Reshaping a minibinder for a GNAT acetyltransferase

The starting design is a 74-residue minibinder that rests its beta sheet against a GNAT family acetyltransferase from Pseudomonadota. All structures and binding effects described here are computed predictions, not laboratory measurements.

Target sequence: MRVADHCLAVADLWVMSDDDDHAVAFMGLTDNSIDSLFVSPAHAGKGIGRQLVEHARSLAGPLMVDVNEQNLPAVGFYGRLGFRVTGQSERDNDGRPHPLLHMAMV

Starting binder sequence: MKIRQPDRFRYYIYEDYLIMELIFGDRSVFLVIDLNEPEPRLFDGTLLPPEDFVEITYEEFRRRLDEVIRRRRQ

Backbone model:
């Protein structure tokens, strides 16, 4: 479960709900770092992830995120939103051998 | 659609699920982490019996979550 490295440790969990008050997506945000981002598969491709990231930017200014380098869809998603790779580590935040790309908005 | 932040959190276990309740005033939404699935899912309140959830502390929730992550490192 890749979401879990940081996502559920944060107090700043933001939830997107539809018009019937069903939650369709969530984002964990600590300061200016996106800890997690999940969009329900039933609502994929509707720009919901972008809306959550834009919300985070409005709150915290330029954002950062760490993404597993093998998670190419996520790297592409953040890249399209103006994040660039700023560094890399050989281990994730829990010390496992899963390299992370550090990405940040310019 | 609307984006909002929970006022409070509560944490539970039920069978092979870790559950996080996101409280918005007088309403709740649940995040469900199936120990057998790769990522958490939002729960709409109809698929699991909330009366059978066992409330746990944040610390216990975190400990169990870390164990799930560890098992998936393989």
């Amino acid at each position: 479960m890749r979401v879990a490295d940081h996502c559920l440790a944060v107090a700043d969990l933001w939830v997107m709900s539809d018009d019937d008050d069903h939650a369709v997506a969530f984002m964990g945000l600590t300061d200016n770092s996106i800890d997690s981002l999940f969009v329900s598969p039933a609502h994929a491709g509707k720009g919901i992830g972008r809306q959550l990231v834009e919300h985070a930017r409005s709150l915290a200014g330029p954002l950062m995120v760490d993404v597993n380098e093998q998670n190419l869809p996520a790297v592409g998603f953040y890249g399209r939103l103006g994040f660039r790779v700023t560094g890399q580590s050989e281990r994730d935040n829990d010390g496992r051998p899963h390299p992370l790309l550090h990405m940040a908005m310019v | 659609m609307k984006i909002r932040q929970p006022d409070r959190f509560r944490y539970y276990i039920y069978e092979d699920y870790l559950i996080m309740e996101l409280i918005f005033g007088d309403r709740s939404v649940f995040l469900v982490i199936d120990l057998n699935e790769p990522e958490p899912r939002l729960f709409d309140g109809t698929l699991l019996p909330p009366e059978d959830f066992v409330e746990i502390t944040y610390e216990e929730f975190r400990r169990r979550l870390d164990e799930v992550i560890r098992r998936r490192r393989q």

The binder's first strand pairs with a target strand, with backbone hydrogen bonds from K2 and R4 to target S17 and V15. M1 and I3 settle into a largely hydrophobic patch that includes target W14, M16, I48 and L52. Further across the sheet, F9 and L22 meet target L13, F24 meets target V15, and L31, P40 and L42 gather around target F26. Each variant is built on and compared with the best design so far, called the working design.

Carrying R4Y+R70E, the binder is predicted to attach about as firmly as before, so neither substitution is kept. Y4 preserves the backbone bond to target V15 and adds packing and a hydrogen bond with target S17. E70 gives up a glancing contact with target R96, the pose shifts, and F9 leaves target L13. The gains and losses may cancel.

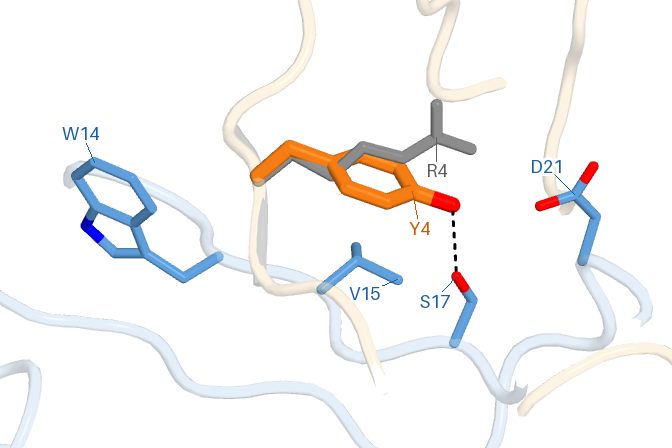
R4Y near target W14, V15, S17 and D21, with the old side chain in gray, the new one in orange and target residues in blue. The close-ups each come from a single predicted structure, whose polar contacts are dashed; the text goes by what most predictions agree on, which may be fewer bonds.

The P40L+I69L variant's predicted engagement with the target remains steady, and the starting design stays. P40 rests on target F26, whereas L40, in a shifted pose, only grazes target F38. Position 69 in the binder's helix has no lasting contact either way. The proline's contact seems dispensable in this setting.

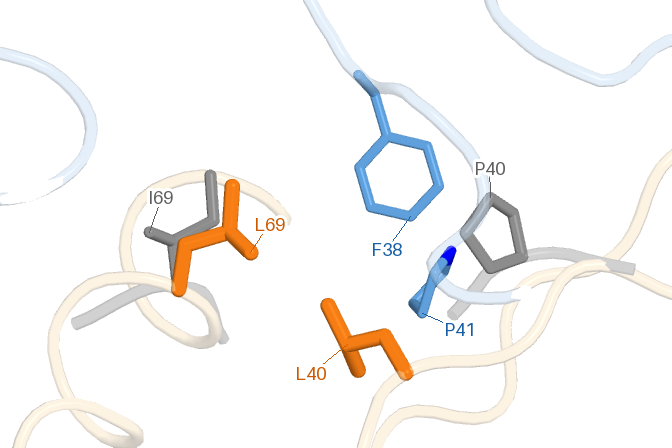
P40L+I69L near target F38 and P41, with the old binder overlaid on the new pose.

R4K+R70Y is expected to match the working design as a binder, and is set aside. K4 makes the same bond to target V15 as R4, as one might expect of a bond that uses only backbone atoms. Y70 drops the faint touch on target R96 at no apparent cost.

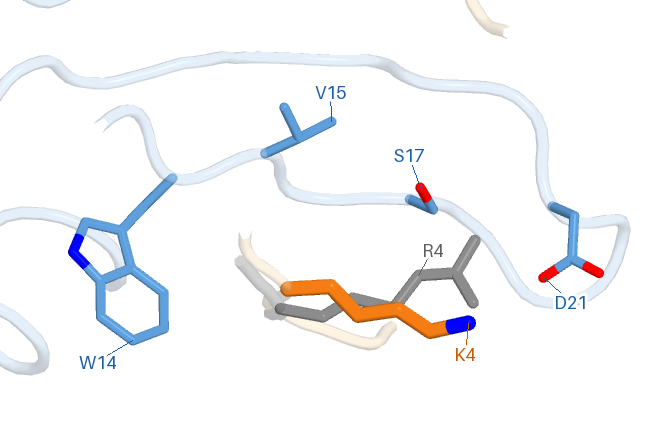
R4K beside target W14, V15, S17 and D21.

With P38G+D44N, the modelled binder grips the target far better, and this becomes the working design. D44 has no steady partner, but N44 lies against target H22 and hydrogen bonds to the backbone of target A23. Asparagine can donate a hydrogen bond where aspartate cannot, and it removes a negative charge near the target's acidic D18 to D21 stretch. Position 38 stays off the target, though glycine may free the loop, since neighboring E39 now reaches target R2. Either substitution could contribute.

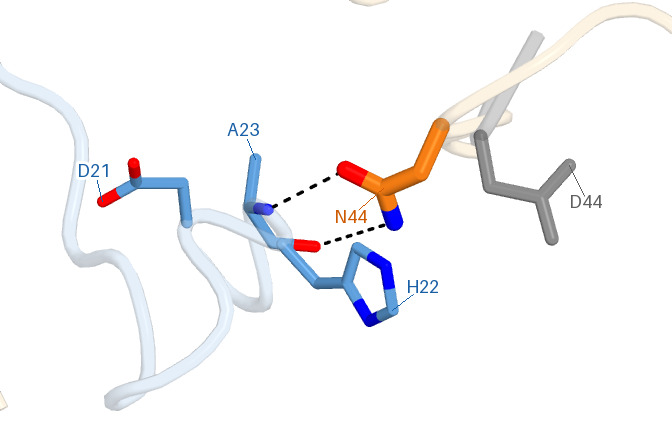
D44N beside target D21, H22 and A23.

Carrying I3L+I69L, the binder is predicted to attach less firmly, so the pair is dropped. L3 retains the contacts with target W14, M16, L52 and H55 and adds V15. Position 69 goes from brushing target H6 to resting on target C7. These contacts do not explain the decline.

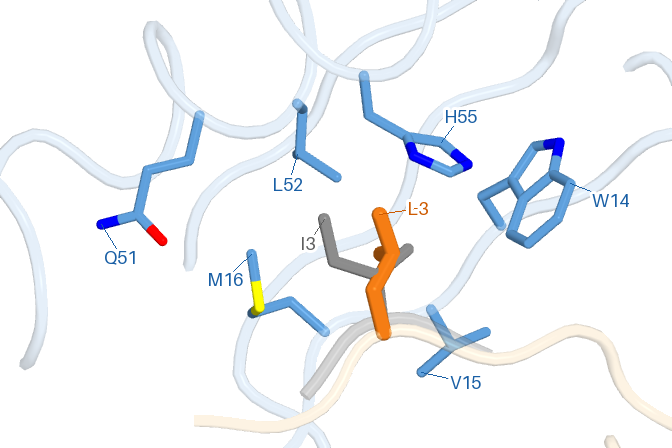
I3L among target W14, V15, M16, Q51, L52 and H55.

The L22V+Y58F variant's computed engagement fades sharply, and it is discarded. The smaller V22 still reaches target L13, while ring 58, stripped of its hydroxyl, moves from target V10 to A9. R27 gains packing on target D21, but E39, P40 and L65 lose theirs on target R2, F38 and L8, respectively. Small trims may be unsettling distant parts of the interface.

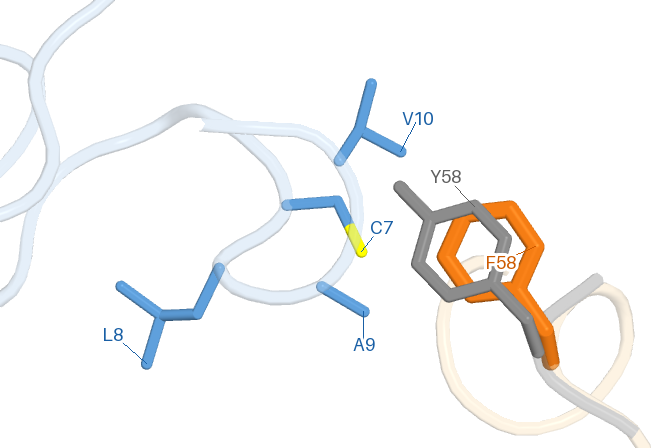
Y58F near target C7, L8, A9 and V10.

Against F24Y+R62W, the working design is predicted to be much the better binder, and it stays. F24 sits on target V15, which the more polar Y24 only skims. R62 lightly touches target C7 through A9, whereas the bulky W62 lands on target F26 and S36. The binder shifts, gaining some sheet contacts but losing others, including V29 with target A23 and L42 with target A25. The new packing may come at the expense of a better overall fit.

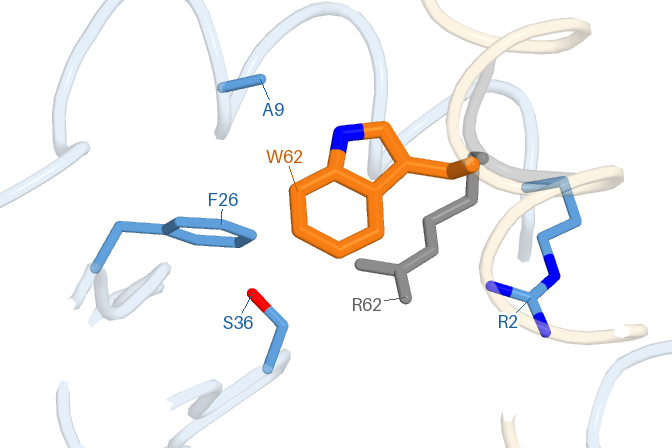
R62W near target R2, A9, F26 and S36, with the old binder overlaid on the new pose.

With I69L+R73K, the predicted grip is far worse, and both are rejected. R73 lies against target H98 and I69 grazes target H6, but neither replacement finds a steady partner. The pose moves, and packing on target R2 and L8 disappears. Lysine keeps the charge, so arginine's reach or flat guanidinium group may matter here.

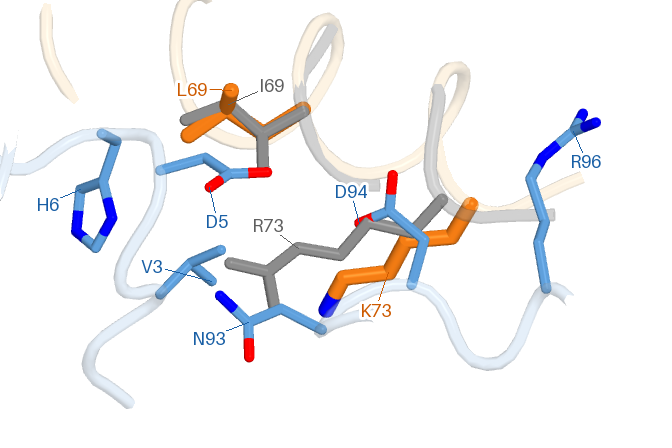
I69L+R73K near target H6, N93, D94 and R96, with the old binder overlaid on the new pose.

Carrying Y11F+L65V, the binder is expected to hold less firmly, and the working design is unchanged. Y11 touches target V10, but F11 does not. The shorter V65 meets target A4 in place of L8, and E39 no longer packs against target R2. Both substitutions remove atoms, perhaps loosening the fit along the target's N-terminal region.

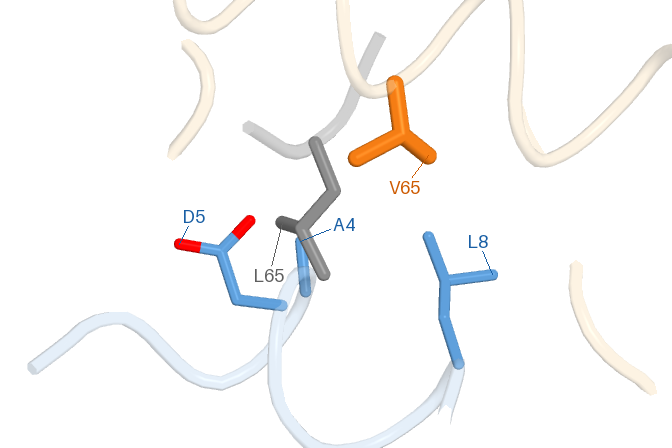
L65V beside target A4, D5 and L8.

The E39G+N44D variant's predicted engagement falls steeply, so it goes no further. G39 cannot make the glutamate's salt bridge to target R2, and D44 loses the asparagine's hold on target H22 and A23. As the pose shifts, V29, L65 and R73 lose packing too. This fits a useful role for N44, though the broken salt bridge could share the blame.

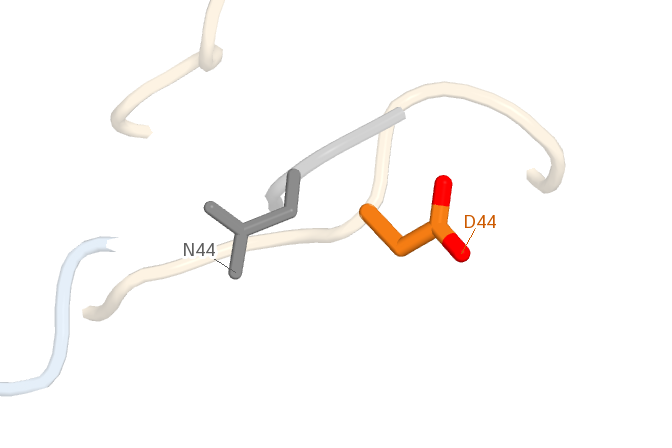
N44D, with the old binder overlaid on the new pose and no target residue close enough to draw.

P6R+E39D is predicted to bind far more weakly than the working design, which stays. Beforehand, P6 rests on target V15 and E39 pairs with target R2. The variant cannot be placed reliably, so its contacts are unknown. Possibly a long, charged arginine is a poor substitute for a compact, rigid proline against that nonpolar surface.

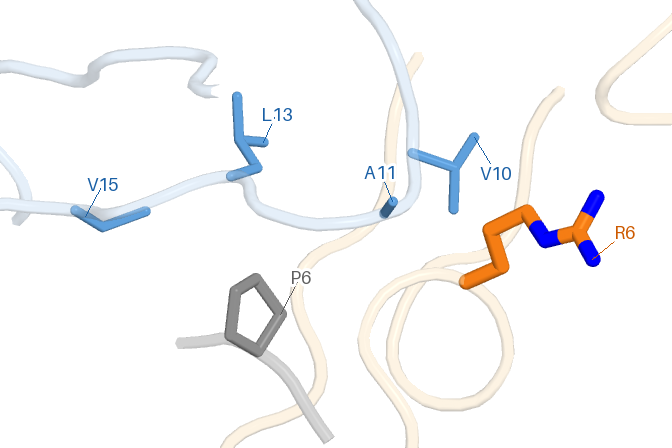
P6R near target V10, A11, L13 and V15, with the variant overlaid on the earlier design's pose.

With L31M+R73L, the modelled grip is worse, and the pair is left behind. M31 keeps target F26 and also reaches target A23. In the shifted pose, L73 meets target N71 instead of H98, and E39 loses its packing on target R2. Removing R73 again accompanies a decline, although the more flexible methionine may contribute.

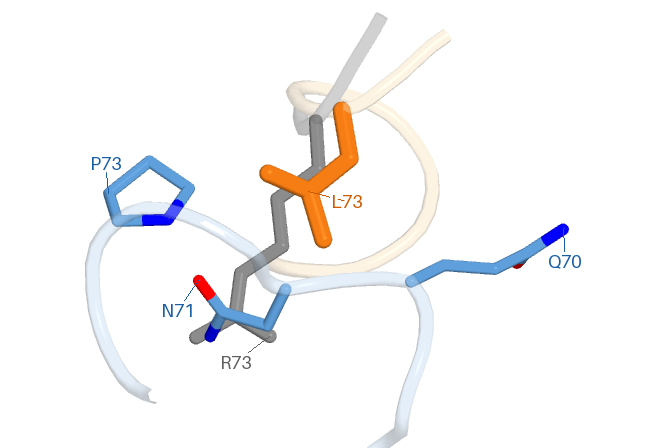
R73L near target Q70, N71 and P73, with the old binder overlaid on the new pose.

Carrying L42N+R72D, the binder is predicted to attach far less firmly, and neither is kept. L42 nestles among target A23, V24, A25, F26 and F38, while R72 has no steady contact. No dependable pose emerges for the variant. A polar amide in that hydrophobic patch is the likelier cause, but the charge reversal at 72 is not tested alone.

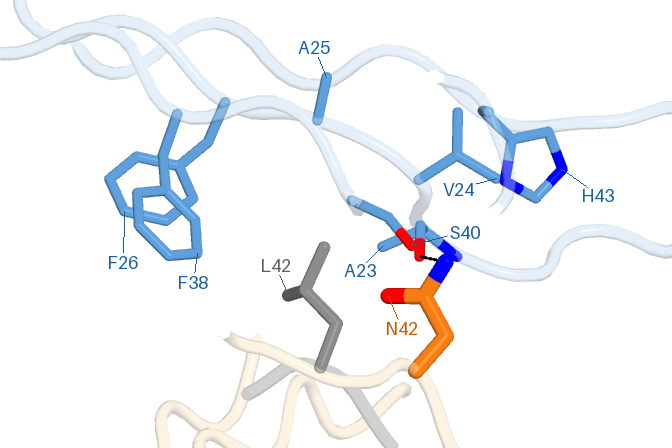
L42N with target A23, V24, A25, F26 and F38.

The L31I+L42I variant's predicted engagement intensifies, making it the new working design. I31 still meets target F26, and I42 keeps the leucine's neighbors, target A23 through F26 and F38. Elsewhere, R73 gains packing on target D92. Both substitutions lie in strands, where beta-branched isoleucine is generally favored, so they may steady the sheet or refine its fit.

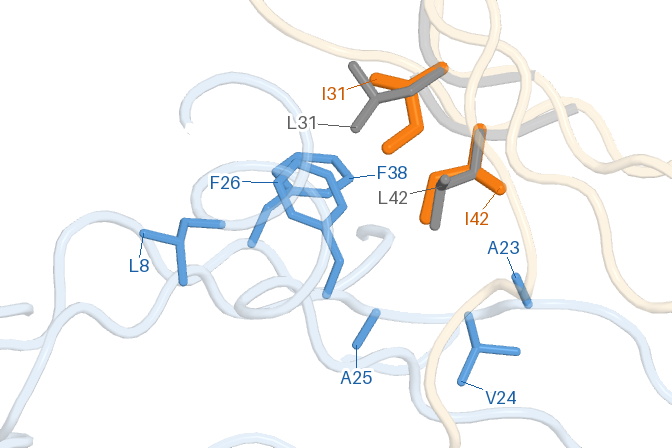
L31I+L42I with target L8, A23, V24, A25, F26 and F38.

Against N44D+Y58E, the working design is expected to remain by far the better binder. D44 again lets go of target H22 and A23. Y58 leans on target H6, whereas E58 merely brushes target V10. R4's salt bridge to target D21 also disappears, as do hydrogen bonds to target A11 and H98. Adding negative charge while removing an amide and an aromatic ring appears to suit this surface poorly.

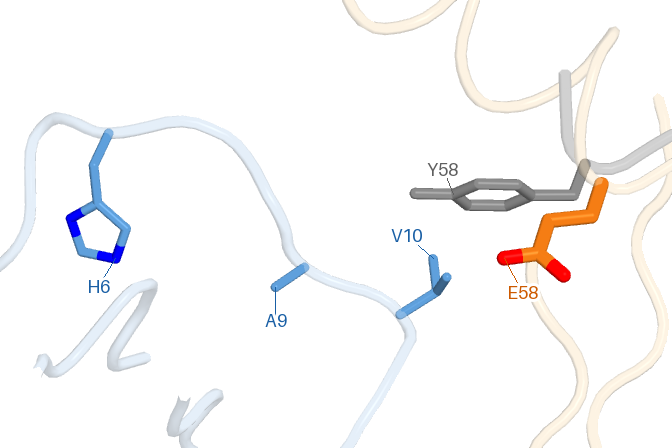
Y58E near target H6, A9 and V10.

With P40N+R73A, the computed grip is far worse, and the variant is discarded. N40 keeps target F38 but loses F26. R73 forms a salt bridge with target D92 and a backbone hydrogen bond with target H98, packing against both, while A73 only skims target N68 and Q70. The pose shifts, and F9 and I42 lose target V10 and A25. Alanine is probably too short to tether the helix end.

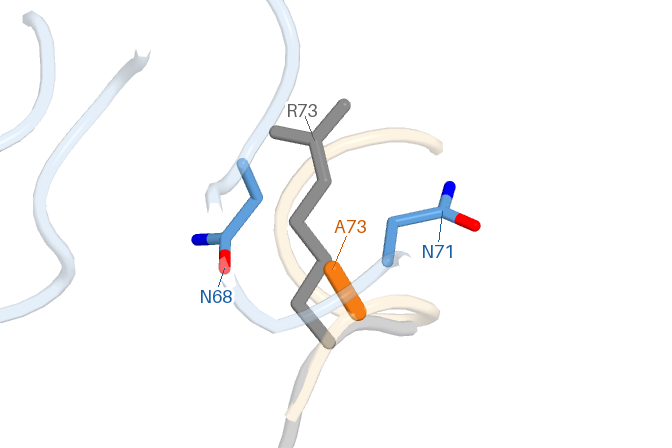
R73A near target N68 and N71, with the old binder overlaid on the new pose.

Carrying E39D+P40V, the binder is predicted to attach with about equal firmness, so the working design stands. V40 covers target F26 and F38 as proline does, suggesting that another small nonpolar residue can serve. E39 has no steady contact in this working design, and neither does D39. Q5, F9 and I42 lose some contact without an evident penalty.

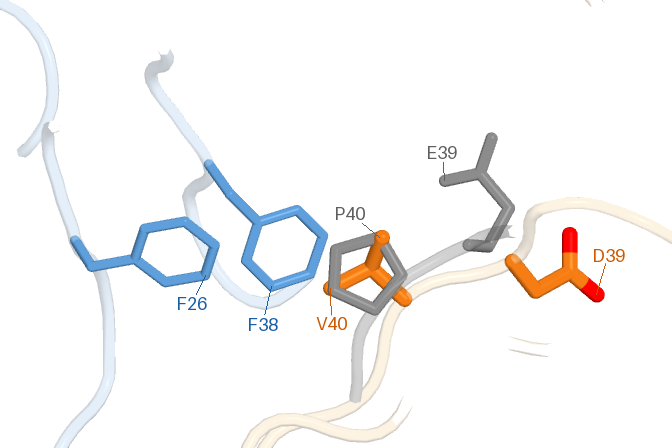
E39D+P40V beside target F26 and F38.

The K2Y+F24W variant's modelled engagement holds level, and it is not adopted. Y2 keeps the backbone bond to target S17, adds packing there and hydrogen bonds to target D21. W24 rests on target V15 as phenylalanine does. Among other changes, R4 trades its salt bridge with target D21 for packing, and R73 stops packing against target D92, which may offset the gains.

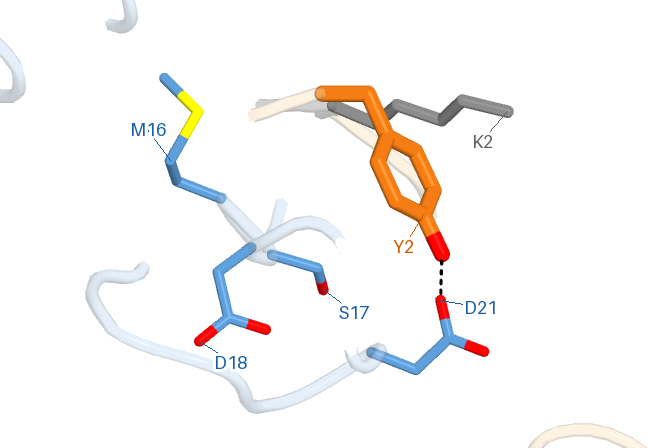
K2Y beside target M16, S17, D18 and D21.

K2L+F9W is predicted to leave the working design the better binder, and is dropped. L2 preserves the backbone bond to target S17. F9 spans target V10 and L13, but W9 holds only L13. P6 gains contact with target L13 while L22 loses it, and M1 slips off target S17. The larger ring may be displacing its neighbors.

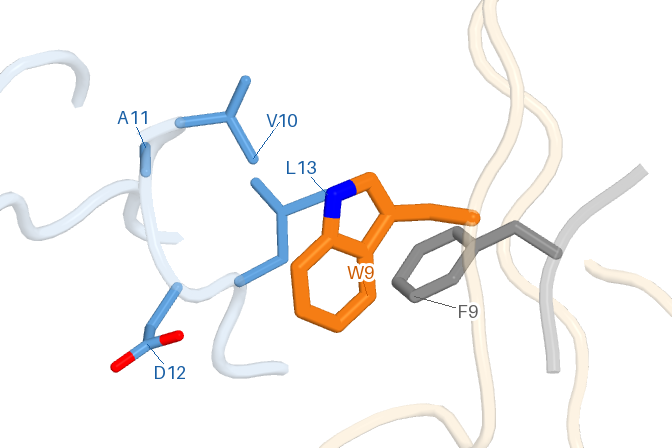
F9W near target V10, A11, D12 and L13.

The best design overall carries L31I+P38G+L42I+D44N. It is predicted to bind far better than the start, with a confidently modelled interface.

Final binder sequence: MKIRQPDRFRYYIYEDYLIMELIFGDRSVFIVIDLNEGEPRIFNGTLLPPEDFVEITYEEFRRRLDEVIRRRRQ

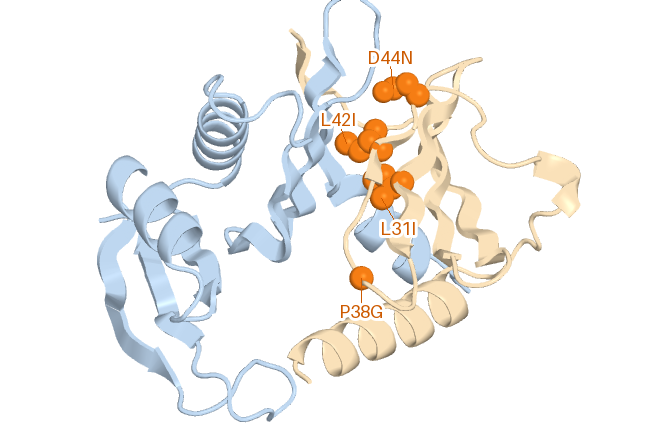
The whole final complex, with the target in pale blue, the binder in pale orange and side chains that differ from the start as orange spheres.

The predictions favor a binder that pairs its first strand with target V15 and S17 while M1 and I3 cover the adjoining hydrophobic patch. Binder positions 2 and 4 pair through their backbones and tolerate some side-chain variety. The sheet does best with a nonpolar face: F9 and L22 on target L13, F24 on target V15, isoleucines at 31 and 42 around target F26, and proline or valine at 40.

At the edges, the favored design has a neutral asparagine at 44 bonding to the backbone of target A23, glycine in the loop at 38, tyrosine at 58, and arginine at 73 reaching target D92 and H98. The predictions argue against aspartate at 44, a polar residue at 42, replacing Y58 or R73, and extra bulk at 6, 9 or 62. Because the substitutions all come in pairs, each of these single-position preferences remains an inference.